# Side-chain choices for a helical minibinder against Golgi-associated PDZ and coiled-coil motif-containing protein

The target was the Golgi-associated PDZ and coiled-coil motif-containing protein from Neoptera, and the sequence used may represent just one domain of it.

Target sequence: MATTTGVGFRWLDILEKEFDKACVELDTSLTELETEEPEVVFGARQKIATLSSCFAQLTHKALTIFQNSAKIEVQVTEKIVI

The site ran along two target helices and the loop joining them. Nonpolar residues such as Leu15, Phe19, Leu26, Leu51 and Leu58 lay alongside charged ones, including Glu25, Lys47 and Lys61, with Glu37 in the loop. The binder was a 65-residue minibinder that met this surface with two helices of its own.

Starting binder: PSREELKREERRLRIEHNRAMREIAEDFDRLGKEDTPAARRAQRAFERLAARARTLIRTVRGYLN

Backbone model:
Amino acid sequence: MATTTGVGFRWLDILEKEFDKACVELDTSLTELETEEPEVVFGARQKIATLSSCFAQLTHKALTIFQNSAKIEVQVTEKIVI
Amino acid sequence: PSREELKREERRLRIEHNRAMREIAEDFDRLGKEDTPAARRAQRAFERLAARARTLIRTVRGYLN
């Protein structure tokens, strides 16, 4: 899919990778808490699954917007650099 | 065009996402009072996760206006 990704899609790929990394780090940390706070860990994991689903759906919508507008790519690049 | 559909779906996802983020944040604020290394690591990881999610949500909202 490299030919369909322009300059504006790199910020989204980076953001998605950083989100996934944070999810893994959080899940690892929750495993360390599981014996002390099992109800909190169980609830947090369910909510993380919800957040991950929402993030993936929003990422897909961002890609759709990107493919529909060149001017958005310029503004997105500016935001990422800052 | 599908722009109106994108706006409706973004709003639904944002509301659901913000509720889950708030509930986790409240849970981790209580864990921070336990003052354990594991609780502190979990809170920091959640903060990084939340920052990435907030960036995506703000960006998508900006594009749909």
């Amino acid at each position: 899919m490299a030919t369909t990704t322009g300059v504006g899609f790199r910020w989204l790929d980076i953001l998605e990778k950083e989100f996934d990394k944070a999810c893994v780090e959080l899940d690892t940390s929750l495993t360390e808490l599981e014996t002390e706070e099992p109800e909190v860990v169980f609830g947090a994991r369910q909510k993380i699954a919800t957040l991950s689903s929402c993030f993936a759906q929003l990422t897909h919508k961002a890609l759709t917007i990107f493919q529909n507008s060149a001017k958005i790519e310029v503004q997105v690049t500016e935001k990422i650099v800052i | 065009p599908s722009r109106e559909e994108l706006k409706r779906e973004e709003r639904r996802l944002r509301i659901e996402h913000n509720r889950a983020m708030r509930e986790i944040a409240e849970d981790f604020d209580r864990l921070g009072k336990e003052d354990t290394p594991a609780a502190r690591r979990a809170q920091r990881a959640f903060e990084r996760l939340a920052a990435r999610a907030r960036t995506l949500i703000r960006t998508v909202r900006g594009y749909l206006n």

All structures here were generated by a model, and the effects on binding were predicted from them rather than measured. Each variant made one replacement in the baseline, meaning the best design up to that point, and was compared with it.

## Along helix 1 and the charged parts of the site

L31F was predicted to be neutral. Binder Leu31, late in helix 1, rested against target Glu37 and Val40, and phenylalanine kept both while also reaching target Leu30 and Leu33. The wider contact earned nothing in the calculation, which suggests that leucine already supplied enough nonpolar surface here. Leu31 stayed.

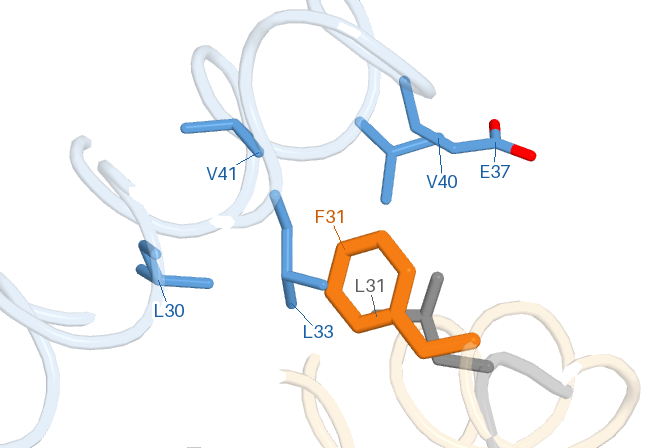
L31F beside target Leu30, Leu33, Glu37, Val40 and Val41, with the old side chain in gray, the new one in orange and target residues in blue. These views use one predicted model apiece and draw its polar contacts as dashes; some don't hold up in repeat predictions, and the text doesn't count them.

With E23F, predicted affinity decreased. Both the original glutamate and the phenylalanine, on binder helix 1, lay against target Lys47. A ring can cover the hydrocarbon stem of a lysine, but it has no negative charge to offer the tip. Losing that attraction may explain the result, although Glu23 had not formed a salt bridge in the model.

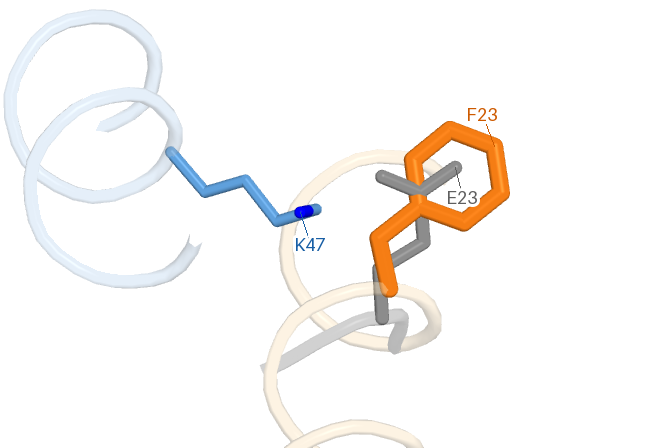
E23F next to target Lys47.

The calculation also disfavored E9K. Binder Glu9, early in helix 1, touched target Lys61. The new lysine kept that contact but brought two positive charges close together, making repulsion the likely cost. The baseline retained its glutamate.

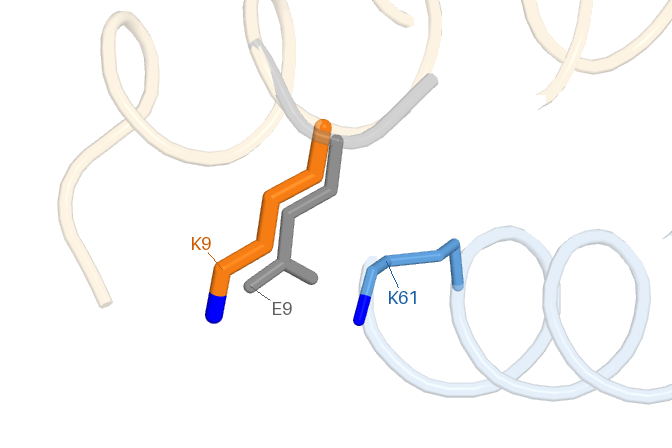
E9K shown with target Lys61.

R52K left predicted affinity about where it was. Arg52 on binder helix 2 lay across target Leu15, Glu18 and Phe19, and lysine preserved those contacts while adding a salt bridge to Glu18. A salt bridge often repays little more than the cost of taking its charges out of water, which may be what happened here. The replacement was not adopted.

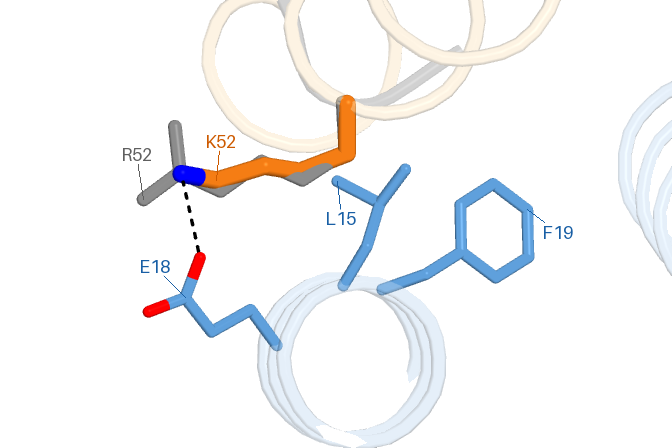
R52K among target Leu15, Glu18 and Phe19.

H17Y was likewise predicted to be neutral. In the middle of binder helix 1, histidine met target Leu51 and Cys54, whereas tyrosine met only Leu51. The position apparently accepted either ring, and the starting design remained the baseline.

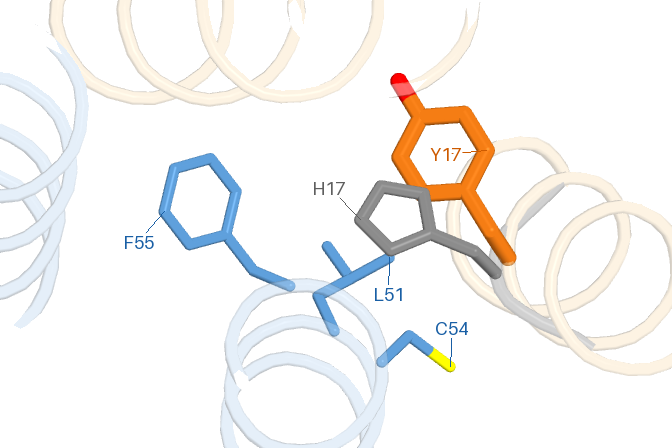
H17Y with target Leu51, Cys54 and Phe55.

## The two ends of the interface

V60L increased predicted affinity and became the new baseline. Near the end of binder helix 2, valine had only grazed target Leu58, Ala62 and Ile65. Leucine, which reaches one carbon further, settled against Leu58 and Ala62, probably filling space that valine had left open. Far along the interface, binder Ile24 also picked up a contact with target Ile48.

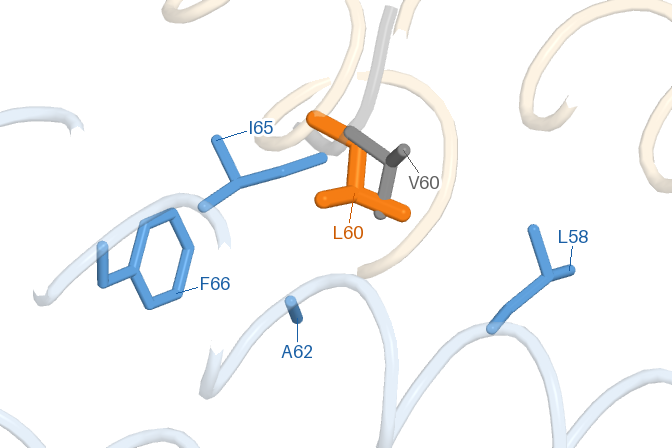
V60L facing target Leu58, Ala62, Ile65 and Phe66.

E34L was predicted to be beneficial and was carried forward with V60L. Position 34 closed binder helix 1, near the target's acidic turn. Its glutamate had sat close to target Glu37 in the starting model and had no consistent partner in the baseline, while leucine leaned on target Glu36 and Glu37. Removing a negative charge from an acidic neighborhood may have helped, as may the new contact, and this variant did not separate the two.

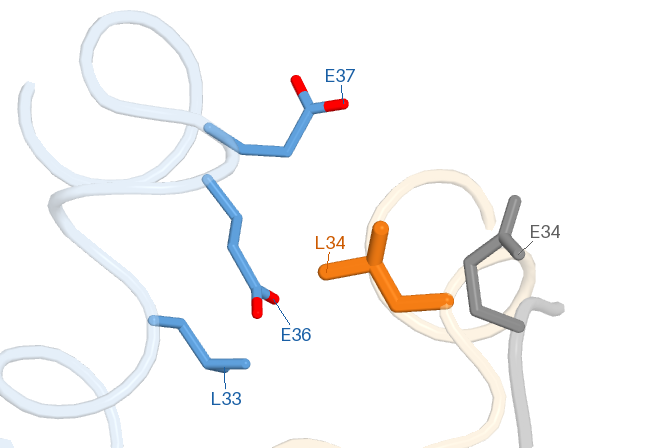
E34L near target Leu33, Glu36 and Glu37.

## The middle of helix 2

T55I made no clear difference to predicted affinity. Threonine and isoleucine at this binder position both touched target Leu15. The more hydrophobic side chain found no additional partner, which may be why it added nothing, and Thr55 was retained.

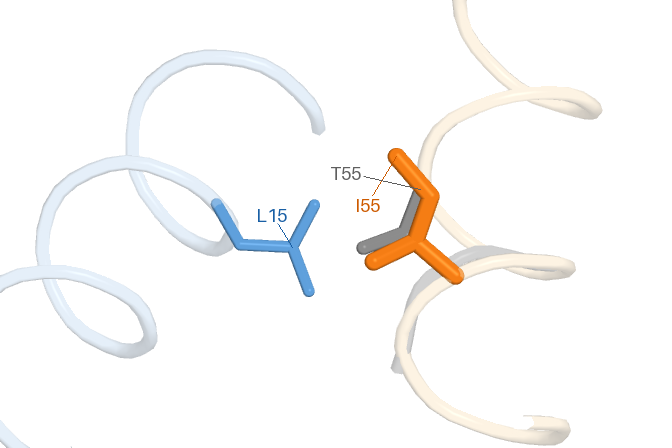
T55I alongside target Leu15.

L49A gave a better predicted binder and joined the baseline. Binder Leu49 had contacted target Phe19 and Cys23, and alanine kept only Phe19. Elsewhere, binder Asp27 came against target Ala44 and hydrogen-bonded to its backbone, while binder Leu34 lost touch with target Glu36. One reading is that leucine had been too bulky for this spot, and that trimming it let the helices seat differently. A large nonpolar residue can touch the target without being the best fit.

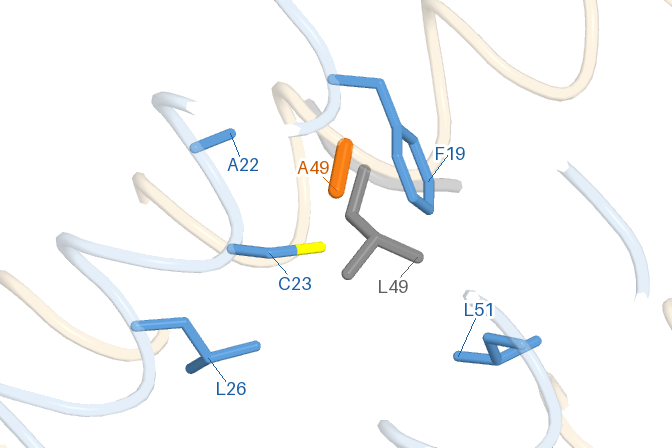
L49A with target Phe19, Ala22, Cys23, Leu26 and Leu51.

F46I was expected to reduce affinity and was dropped. Either binder side chain reached target Leu26, so the visible changes lay elsewhere. On helix 2, binder Arg52 gained a salt bridge to target Glu18, and binder Leu56 reached target Trp11. On helix 1, binder His17, Ile24 and Asp27 lost their respective contacts with target Cys54, Ala44 and Val40. The aromatic ring may have supported the placement of both binder helices in a way that the smaller, beta-branched isoleucine could not.

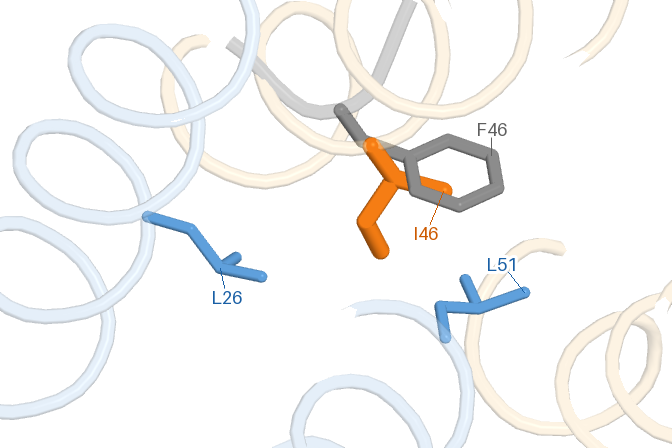
F46I shown with target Leu26 and Leu51.

A45L was predicted to be strongly deleterious. Leucine met the same target residues as binder Ala45 had, Glu25 and Leu26. Although binder Leu13 gained target Lys61, binder Glu16 parted from target Thr50, and target Ala44 lost both its contact with binder Ile24 and its hydrogen bond from binder Asp27. Position 45 probably sat where the helices approached closely, so that extra bulk pushed other parts of the interface apart. Alanine stayed.

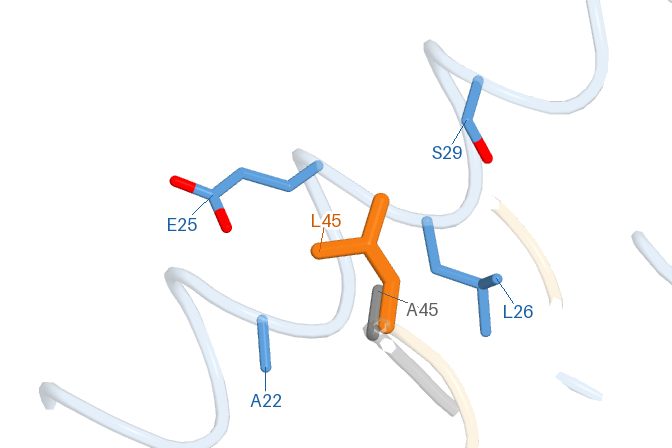
A45L opposite target Ala22, Glu25, Leu26 and Ser29.

## Where helix 1 approaches the target's turn

The calculation favored F28L, which entered the baseline. Phenylalanine and leucine at this binder position both rested on target Leu26. With leucine, binder Leu13 reached target Lys61 and binder Leu31 reached target Val41. In exchange, binder Ile24 left target Ala44, and binder Arg30 lost its salt bridge to target Glu37 and its contact with target Val40. The smaller side chain may have fitted more comfortably, but these mixed changes gave no clear explanation.

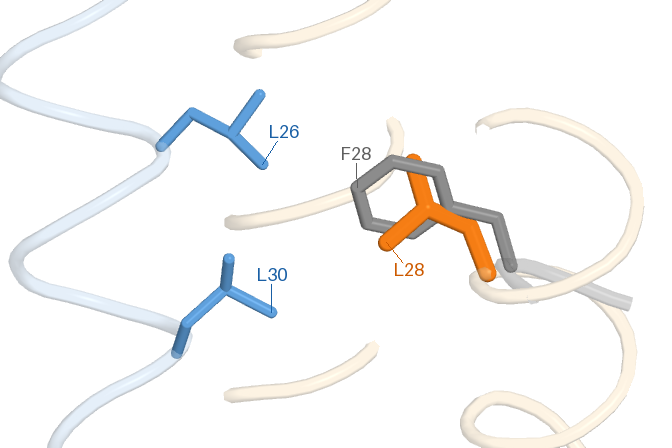
F28L beside target Leu26 and Leu30.

L28Q, at the same position, lowered predicted affinity. Glutamine made only glancing contact with target Leu26, and the recently gained contacts of binder Leu13 and Leu31 disappeared, though binder Ala20 now touched target Thr50. A polar amide is a poor partner for a leucine side chain. Taken with F28L, this suggested a preference for a nonpolar residue of moderate size, and Leu28 was kept.

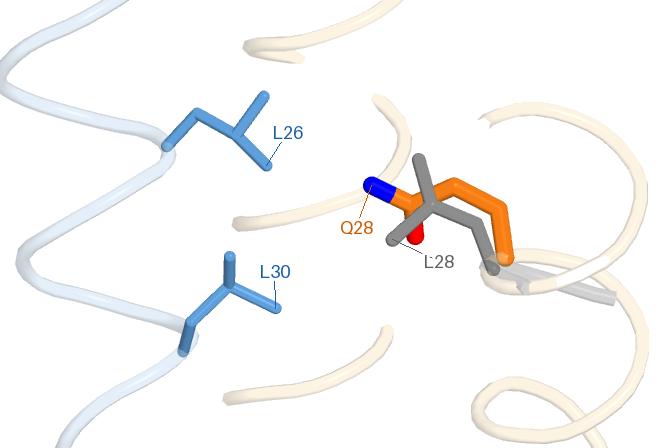
L28Q beside target Leu26 and Leu30.

L31D produced a far poorer predicted binder. Binder Leu31 had nestled among target Leu33, Glu37, Val40 and Val41, whereas aspartate held no lasting contact with the target. Binder Ala20 also lost target Leu51, and binder Asp27 lost target Val40 and Ala44. The likely penalty was twofold: a nonpolar patch was uncovered, and a negative charge was introduced near the acidic turn. The earlier tolerance of phenylalanine fitted this view, and leucine remained.

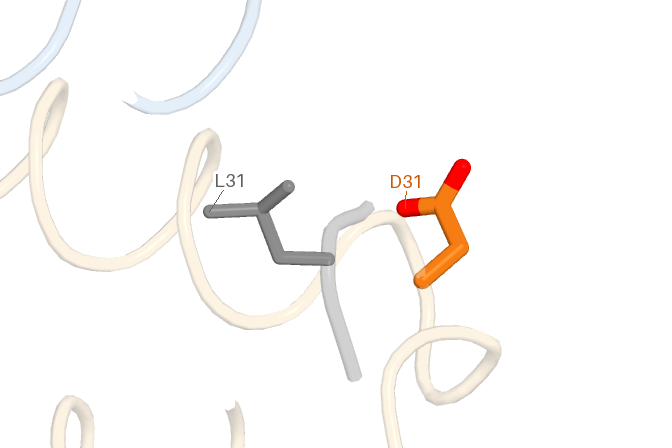
L31D, with the previous binder superimposed on the new pose.

## Beside the target's lysines and Glu18

E9W was predicted to be neutral. Binder Glu9 by now formed a salt bridge with target Lys61. Tryptophan gave that up but spread over target Gln57, Leu58 and Lys61, while binder Leu56 gained target Thr59 and binder Leu13 lost Lys61. Broader contact plausibly made up for the missing charge pair, without the repulsion that lysine had brought to this position. The baseline kept Glu9.

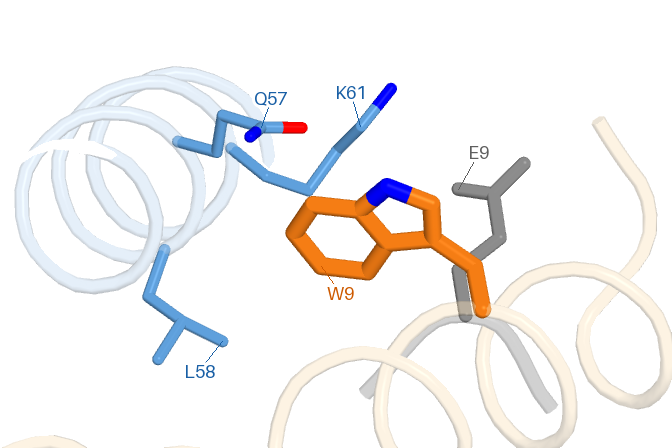
E9W with target Gln57, Leu58 and Lys61.

Predicted affinity was essentially unchanged by E23P, which was not carried forward. Proline touched target Lys47, as glutamate had. Binder His17, Asp27 and Leu60 gained contacts with target Leu58, Lys47 and Phe66 respectively, while binder Glu16 lost target Cys54 and binder Leu60 lost target Leu58. Proline usually strains a helix, and the contacts did not explain why it was tolerated. Because it also removed the negative charge, charge loss alone seems insufficient to account for the E23F result.

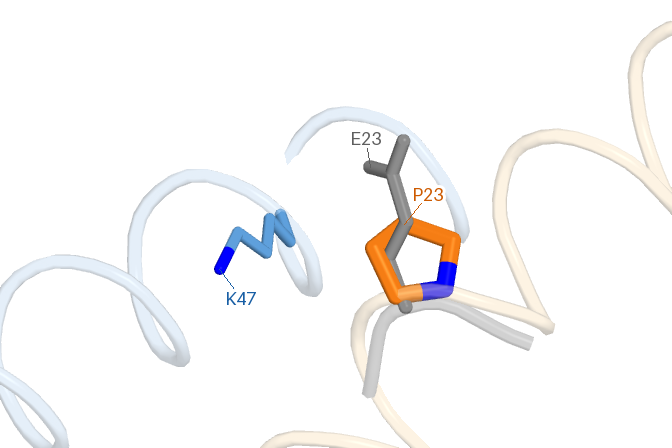
E23P next to target Lys47.

R52Y was neither favored nor disfavored by the calculation. Tyrosine covered target Leu15, Glu18 and Phe19, just as binder Arg52 had. Binder Arg48 gained a contact with target Ala22, and binder Leu13 lost its contact with target Lys61. Since arginine, lysine and tyrosine fared alike, covering this patch seemed to matter more than carrying a positive charge. Arg52 stayed.

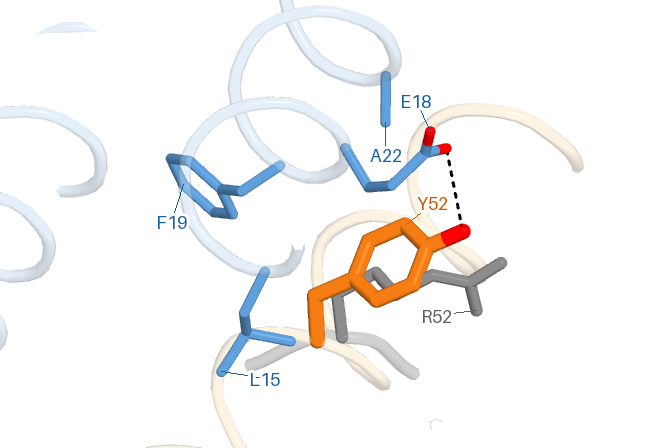
R52Y among target Leu15, Glu18, Phe19 and Ala22.

## The interface as a whole

The best design overall carried F28L+E34L+L49A+V60L. It was a far better predicted binder than the starting design, and its interface was modelled with confidence.

Final binder: PSREELKREERRLRIEHNRAMREIAEDLDRLGKLDTPAARRAQRAFERAAARARTLIRTLRGYLN

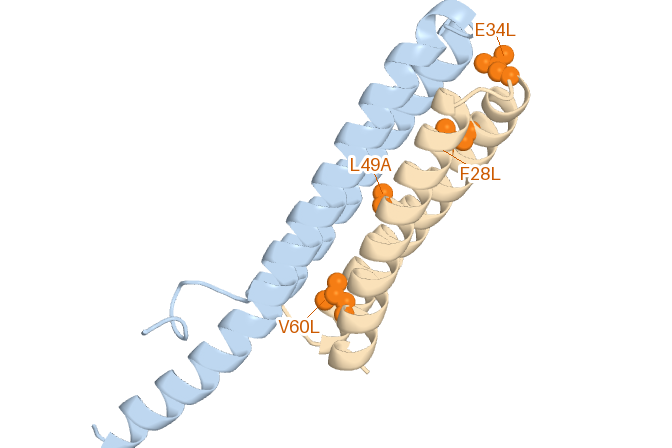
The whole final complex, with the target in pale blue, the binder in pale orange and the side chains of F28L+E34L+L49A+V60L as orange spheres.

For this target, the predictions favored a long nonpolar face with side chains sized to each spot. Leucine suited binder position 28 against target Leu26, position 31 against target Leu33, Val40 and Val41, and position 60 against target Leu58 and Ala62. Alanine was preferred to leucine at binder positions 45 and 49, and phenylalanine to isoleucine at 46. Binder Leu13, Ile24 and Leu56 also lined the modelled interface, but were never varied.

Around that face, binder Glu9, Asp27, Arg41 and Arg48 formed modelled salt bridges with target Lys61, Lys47, Glu32 and Glu25 respectively. Only Glu9 was tested, and tryptophan served about as well there. Binder positions 17, 52 and 55 accepted the alternatives tried. At position 34 leucine was favored even though it held no steady contact in the final model, perhaps because it removed an acid.

The predictions argued against negative charge at binder positions 31 and 34 near the target's acidic turn, lysine facing target Lys61, glutamine at 28 and phenylalanine at 23. The largest computed penalties came from adding bulk at binder Ala45 and from exchanging the nonpolar Leu31 for aspartate.